# Mutations in a minibinder against a Weissella DUF806 family protein

The target is a DUF806 family protein from Weissella.

Target sequence: MTPVEEIDNVVHSVFPDWQVYFYTIPEEVINNKNVTQVLITESNSDITTFGGNTFNEMAFGYRLQVFYGLDEENLIGKEITLYKALEAKEWHITDSQPRYLDISQTDGQQMIKNIEINKTLTLDELDQ

Starting binder sequence: GRFRITSEEMVDRLRKVRKTESEIVVVSAEVIRLGENVRLVHVHFFDIDNDEPIEVGARVYKEN

Folding the sequences together gives this model.
């Protein structure tokens, strides 16, 4: 299972109606403010542990940008739920930024939350 | 690239949303890819009149 597939599974395990995208949000849905969308992008990946003339572990960093649907409520409670689910899969929250508004239009302003997460995986775990 | 927005445009958008005439300056900005034809510009402002830091995002679409 790839790191991105695992993150997608974690998000959907707690919020099955949220949309999850890697790298880009498709143009067809990029302006859909009626549903919460999560955009996953890479922030880093580091080779951390070596043996036998190669590496044995990689650290994977991702940025999660949550674009809350306009009707989404209890944002703090939902963030706690998401963070606990990520931590239960050993995805550690390494940064959590204040929420801010998307002011692209004067009405219908979505709240945005950005976090960074990190996990160290062995090559055996990556092959599964 | 054809993604373009000026500091003046960002300040004008912020003033409209907050319904203010305050003196506002751009402190910093980060450009984030959302899709092929759209970026999110995450901007840190400072409202000089209210002594208040402000952060917002704005979507910028590719120009023809």
């Amino acid at each position: 299972m790839t790191p991105v597939e695992e993150i997608d599974n974690v998000v959907h395990s707690v919020f099955p109606d949220w949309q999850v995208y890697f790298y880009t949000i498709p143009e067809e849905v990029i302006n859909n403010k009626n549903v919460t969308q999560v955009l996953i992008t890479e922030s880093n990946s580091d080779i951390t542990t070596f043996g036998g003339n190669t590496f044995n572990e990689m650290a994977f960093g991702y940025r999660l940008q949550v674009f809350y649907g306009l009707d989404e409520e209890n944002l703090i409670g939902k963030e706690i739920t998401l963070y606990k689910a990520l931590e239960a899969k050993e995805w550690h929250i390494t940064d959590s930024q204040p929420r801010y508004l998307d002011i692209s239009q004067t009405d219908g302003q979505q709240m945005i939350k950005n976090i960074e997460i990190n996990k160290t995986l062995t090559l055996d775990e990556l092959d599964q | 690239g054809r993604f373009r927005i000026t500091s003046e445009e960002m300040v004008d958008r912020l003033r409209k949303v907050r319904k203010t005439e305050s003196e506002i300056v751009v402190v910093s900005a980060e450009v984030i890819r959302l899709g092929e034809n759209v970026r999110l510009v995450h901007v840190h402002f400072f409202d000089i009149d209210n002594d208040e830091p402000i952060e917002v995002g704005a979507r910028v679409y590719k120009e023809n």

All structures and changes in binding described here are computed predictions, not measurements.

## 1. Val56Ala

Val56Ala, in binder strand 3, is predicted to improve binding. Alanine keeps valine's contact with target Ile103, which binder Leu14 now also reaches, while binder Arg33 leaves target Tyr23. The smaller side chain may let helix 1 settle closer around Ile103. This candidate becomes the running best.

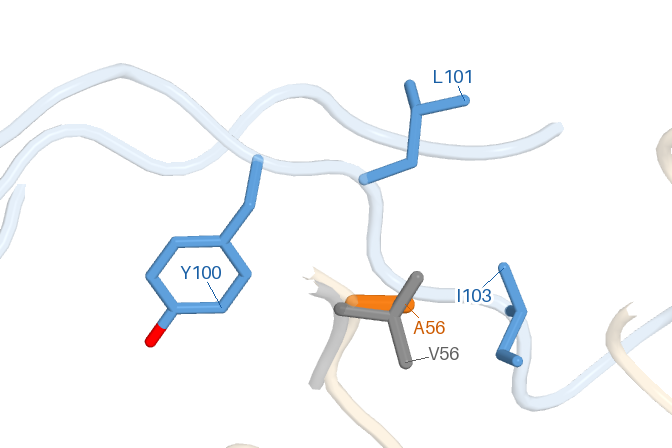
Val56Ala beside target Tyr100, Leu101 and Ile103, with the old side chain gray, the new one orange and target residues blue. In every panel, a dashed line is a polar contact in that particular model; a bond that most other predictions lack is treated as absent in the text.

## 2. Val17Tyr

Val17Tyr, in helix 1, scores far below the running best. Tyrosine retains the contacts with target Ile103 and Gln109 and adds Leu101, but binder Lys16 loses target Thr106. The ring is probably too bulky for the space between the helix and this target loop.

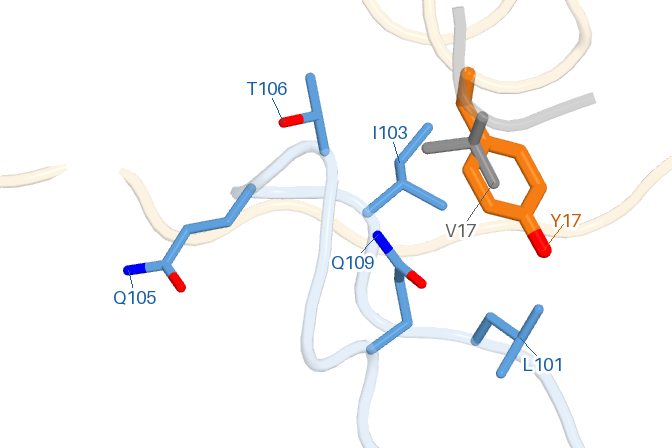
Val17Tyr with target Leu101, Ile103, Thr106 and Gln109.

## 3. Gly57Phe

The predicted effect of Gly57Phe, in strand 3, is negative. Glycine forms backbone hydrogen bonds with target Leu101 and Ile103. Phenylalanine preserves them and rests against target Tyr100 and Ile112, but binder Arg13 loses its hydrogen bond to the target Ser104 backbone. A side chain here may strain the close backbone pairing.

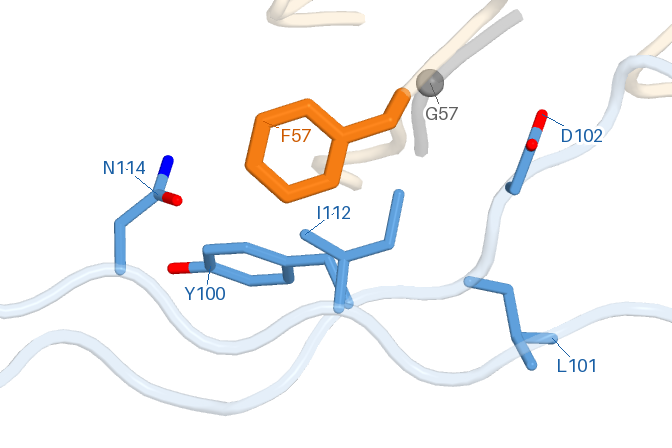
Gly57Phe with target Tyr100, Leu101 and Ile112.

## 4. Gly57Trp

Gly57Trp is predicted to be strongly deleterious. The binder can no longer be placed reliably on the target, so its contacts cannot be compared. The large indole presumably does not fit where the backbones meet.

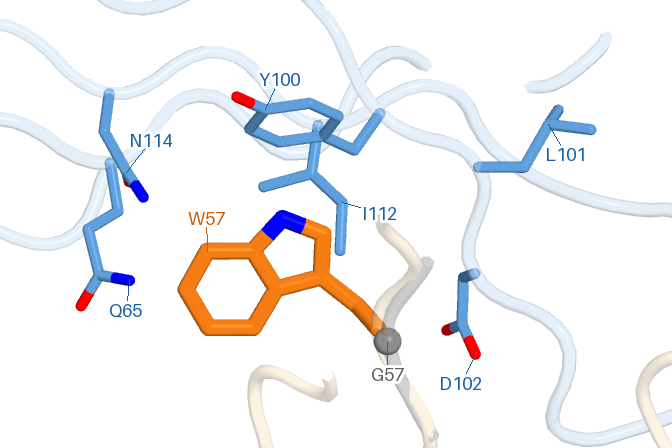
Gly57Trp with target Gln65, Tyr100, Leu101 and Ile112.

## 5. Leu34Met

Leu34Met, in strand 1, is predicted to be neutral. Methionine keeps the backbone hydrogen bond to target Ile25 and the contacts with Ile30 and Phe67, and also leans against Ile25. This hydrophobic patch appears to accept either aliphatic side chain. The running best keeps leucine.

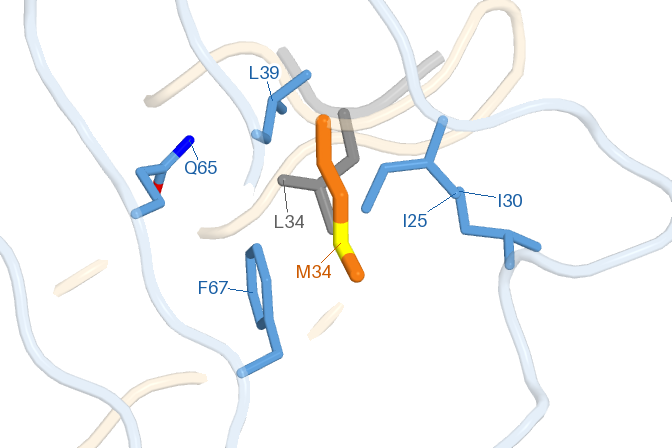
Leu34Met with target Ile25, Ile30 and Phe67.

## 6. Gly57Ser

Gly57Ser gives a poorer predicted binder. The backbone pairing survives and serine touches target Tyr100, but binder Arg13 and Leu40 lose contact with target Ile103 and Ile112, respectively. Even a small side chain seems to disturb the fit.

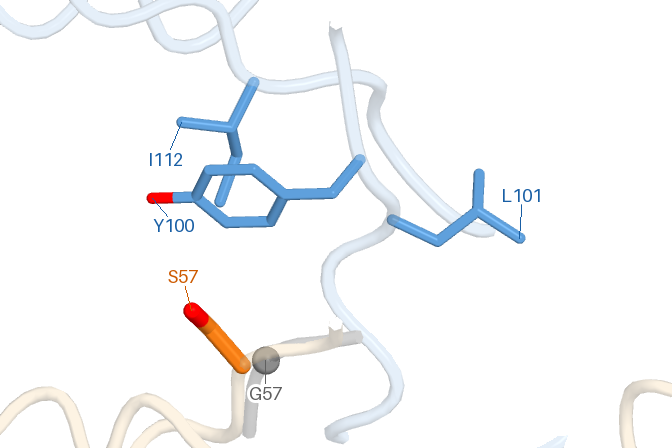
Gly57Ser with target Tyr100, Leu101 and Ile112.

## 7. Ile32Ser + Leu34Ile

Ile32Ser + Leu34Ile, both in strand 1, scores above the running best and replaces it. Where Ile32 only grazes target Gln65 and Tyr100, serine hydrogen-bonds to Gln65. Ile34 retains leucine's contacts and adds target Leu39. Either the polar pairing or better coverage of the hydrophobic patch could help, and their contributions cannot be separated.

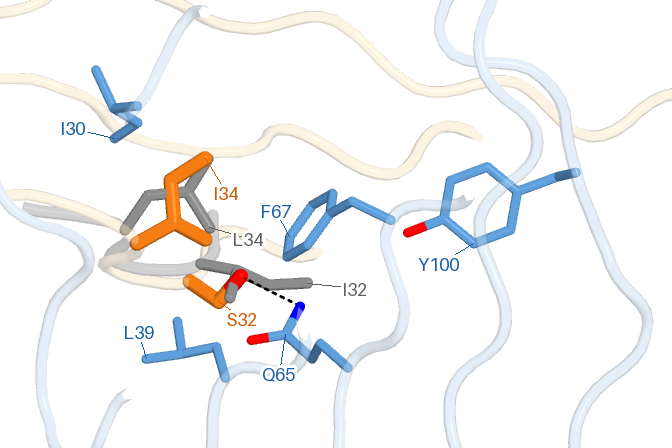
Ile32Ser + Leu34Ile with target Ile30, Leu39, Gln65 and Phe67.

## 8. His42Ile + Glu55Val

His42Ile + Glu55Val, in strands 2 and 3, scores about level with the running best and is not kept. Isoleucine takes over histidine's contact with target Tyr100, and valine meets that ring more closely than glutamate does. Extra hydrophobic surface here apparently brings no net benefit.

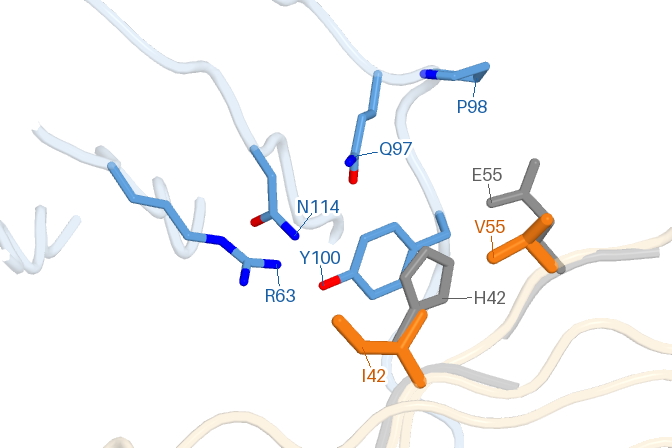
His42Ile + Glu55Val with target Arg63, Pro98 and Tyr100.

## 9. Gly57Val

Gly57Val is predicted to impair binding. Valine keeps the backbone pairing and adds contacts with target Tyr100, Asp102 and Ile112, while binder Ser32 loses its hydrogen bond to target Gln65. As with phenylalanine and serine, the added contacts probably reflect crowding.

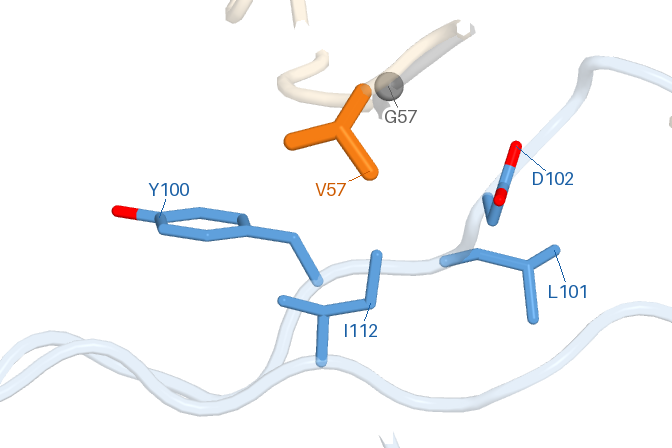
Gly57Val with target Tyr100, Asp102 and Ile112.

## 10. Arg13Ile

Arg13Ile, in helix 1, scores below the running best. Arginine lies against target Ile103 and Ser104 and hydrogen-bonds to the Ser104 backbone, whereas isoleucine only brushes Ile103. Binder Met10 and Leu14 also lose Ile103, suggesting that a polar side chain with enough reach helps hold the helix against this loop.

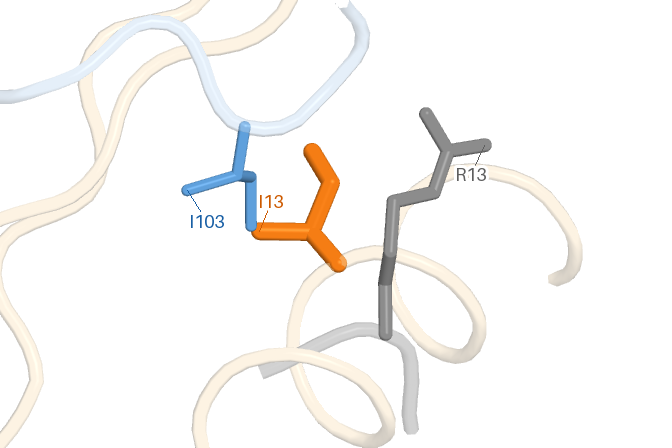
Arg13Ile near target Ile103, with the old binder superimposed on the new pose.

## 11. Ala58Ile

Ala58Ile, in strand 3, gives a better predicted binder. Alanine has only marginal contact with target Asp102 and Ser104, while isoleucine sits against Ile103, and binder Arg59 gains packing with Asp102. Fuller burial of the hydrophobic Ile103 is a plausible cause, although binder Met10 no longer reaches it. The mutation is carried forward.

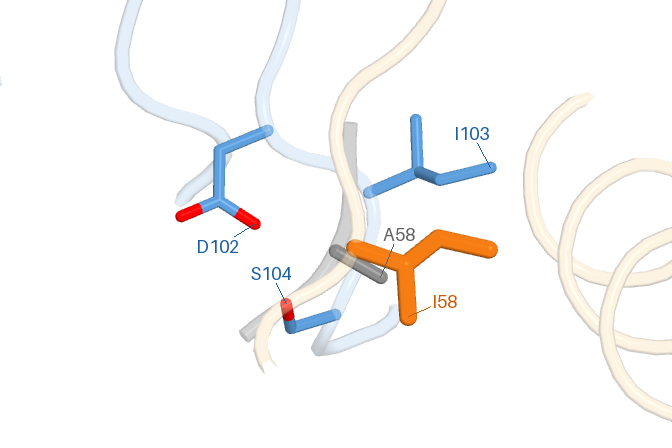
Ala58Ile with target Asp102, Ile103 and Ser104.

## 12. Ile34Phe + Gly57Gln

For Ile34Phe + Gly57Gln, the predicted effect is strongly negative. Phe34 trades packing with target Leu39 for Ile25, and Gln57 contacts target Tyr100 and hydrogen-bonds to Asp102. Binder Ser32 loses its bond to target Gln65, and binder Leu40 leaves target Ile112. The other Gly57 variants make glutamine a likely contributor, but phenylalanine may share the blame.

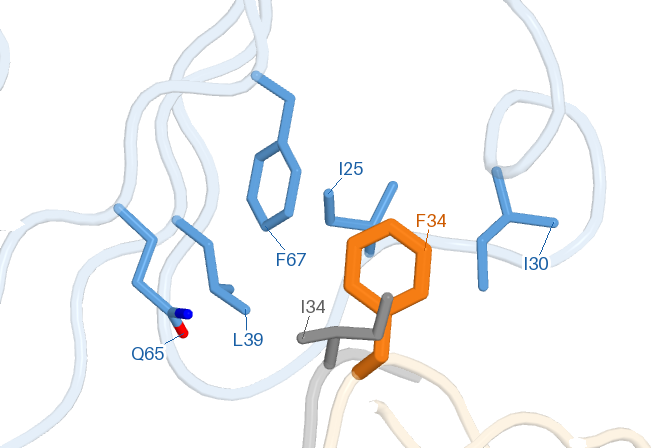
Ile34Phe with target Ile25, Ile30, Leu39 and Phe67.

## 13. Arg33Pro

Arg33Pro, in strand 1, leaves predicted binding essentially unchanged and is not adopted. Arginine's contact with target Thr24 disappears, and proline only skims Tyr23 and Leu39. The Thr24 contact thus seems to contribute little.

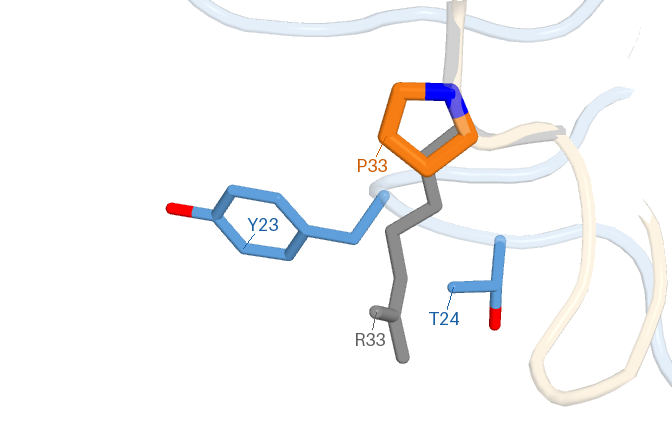
Arg33Pro with target Tyr23 and Thr24.

## 14. Arg13His + Ile34Met

Arg13His + Ile34Met scores on a par with the running best, which stands. Histidine still contacts target Ile103 and Ser104, and hydrogen-bonds to the Ser104 backbone, whereas arginine in the current running best bonds to Thr106. Methionine loses target Leu39 but keeps Ile25, Ile30 and Phe67. Both mutations plausibly preserve the chemistry that matters.

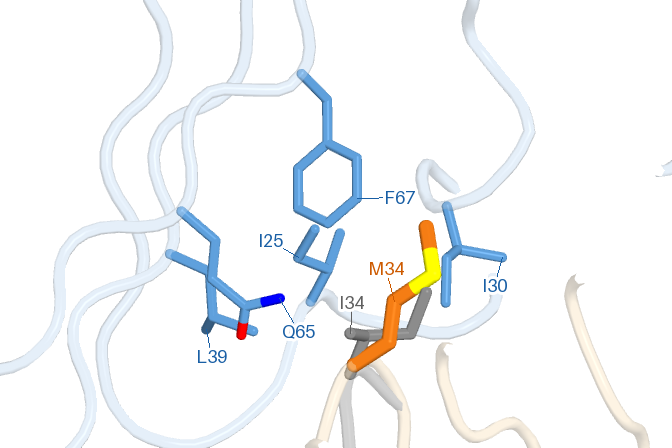
Ile34Met with target Ile25, Ile30, Leu39 and Phe67.

## 15. Arg33Thr

Arg33Thr is predicted to be neutral and is not kept. Threonine replaces arginine's packing against target Thr24 with glancing contacts to Tyr23, Thr24 and Leu39. Together with proline, it points to a permissive position.

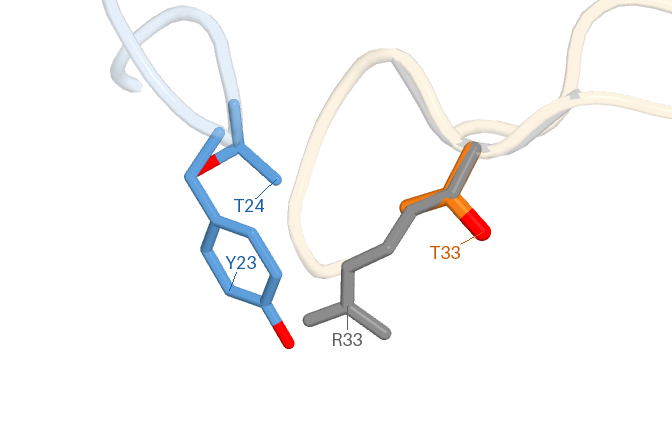
Arg33Thr with target Tyr23 and Thr24.

## 16. Ala56Ser

Ala56Ser has no appreciable predicted effect, and alanine stays. Both side chains touch target Ile103. Given valine's poorer result, small size may matter more here than hydrophobicity.

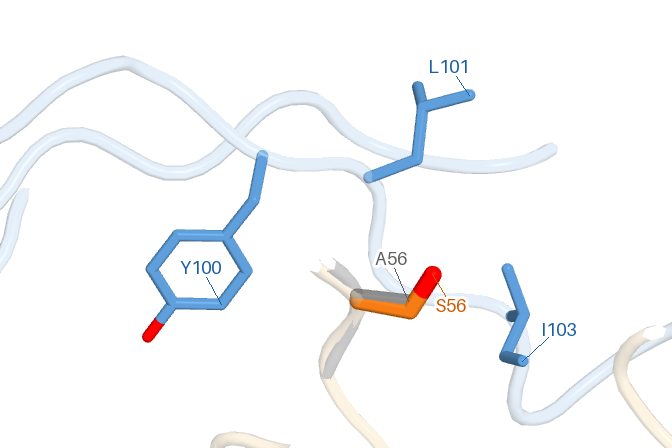
Ala56Ser with target Tyr100, Leu101 and Ile103.

## 17. Arg59Asn

Arg59Asn, in strand 3, is predicted to be deleterious. Arginine forms a salt bridge with target Asp102 and hydrogen-bonds to Gln110 and the Ile30 backbone. Asparagine retains only the bond from its own backbone to target Ser104, probably because it lacks the length and charge to bridge these target loops.

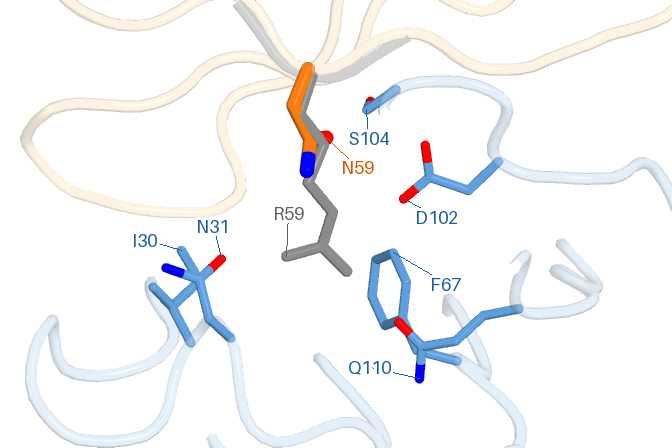
Arg59Asn with target Ile30, Asp102, Ser104 and Gln110.

## 18. Ile34Thr + Arg59Ile

Ile34Thr + Arg59Ile is a much poorer predicted binder. No reliable arrangement of the complex emerges, so contacts cannot explain the result. Isoleucine cannot reproduce arginine's polar network, and threonine would bring a hydroxyl to the hydrophobic patch at target Phe67, so both may contribute.

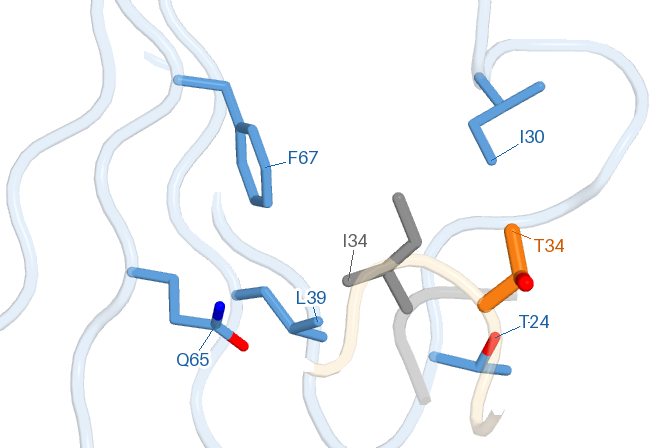
Ile34Thr with target Ile30, Leu39 and Phe67.

## 19. Glu36Arg

Glu36Arg, in a binder loop, scores about the same as the running best and is not adopted. Neither residue does more than graze target Thr24, which probably explains why reversing the charge matters so little.

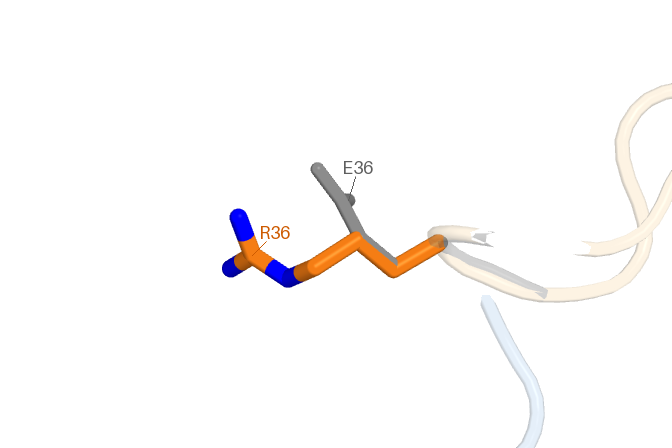
Glu36Arg, with no target residue near enough to be drawn.

## The best design and what the target favors

The best design carries Ile32Ser + Leu34Ile + Val56Ala + Ala58Ile. It scores far above the start, and its interface is predicted with confidence.

Final binder sequence: GRFRITSEEMVDRLRKVRKTESEIVVVSAEVSRIGENVRLVHVHFFDIDNDEPIEAGIRVYKEN

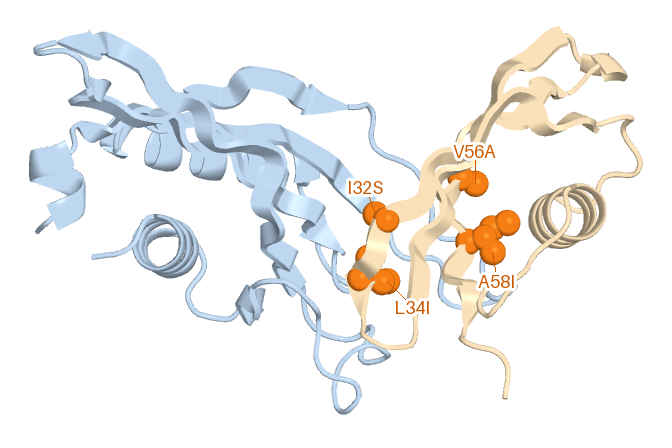
The final complex, with the target pale blue, the binder pale orange and side chains that differ from the start as orange spheres.

The predictions favor a binder whose strand 3 pairs closely with the backbone of target Leu101 and Ile103, with glycine at binder position 57. Around Ile103, they favor a small residue at 56, a larger hydrophobic one such as isoleucine at 58, and valine over tyrosine at 17. Position 13 appears to need a hydrogen-bonding side chain such as arginine or histidine, and position 59 the long, positive arginine that reaches target Asp102, Gln110 and Ile30.

At the patch formed by target Ile30, Leu39 and Phe67, the predictions favor an aliphatic residue at binder position 34, with isoleucine doing well alongside a Ser32 that bonds to target Gln65. Binder positions 33 and 36 tolerate the changes tried, as do 42 and 55 when changed together. The changes to avoid, by these predictions, are a side chain at 57, aromatic bulk at 17, and loss of the polar contacts at 13 and 59.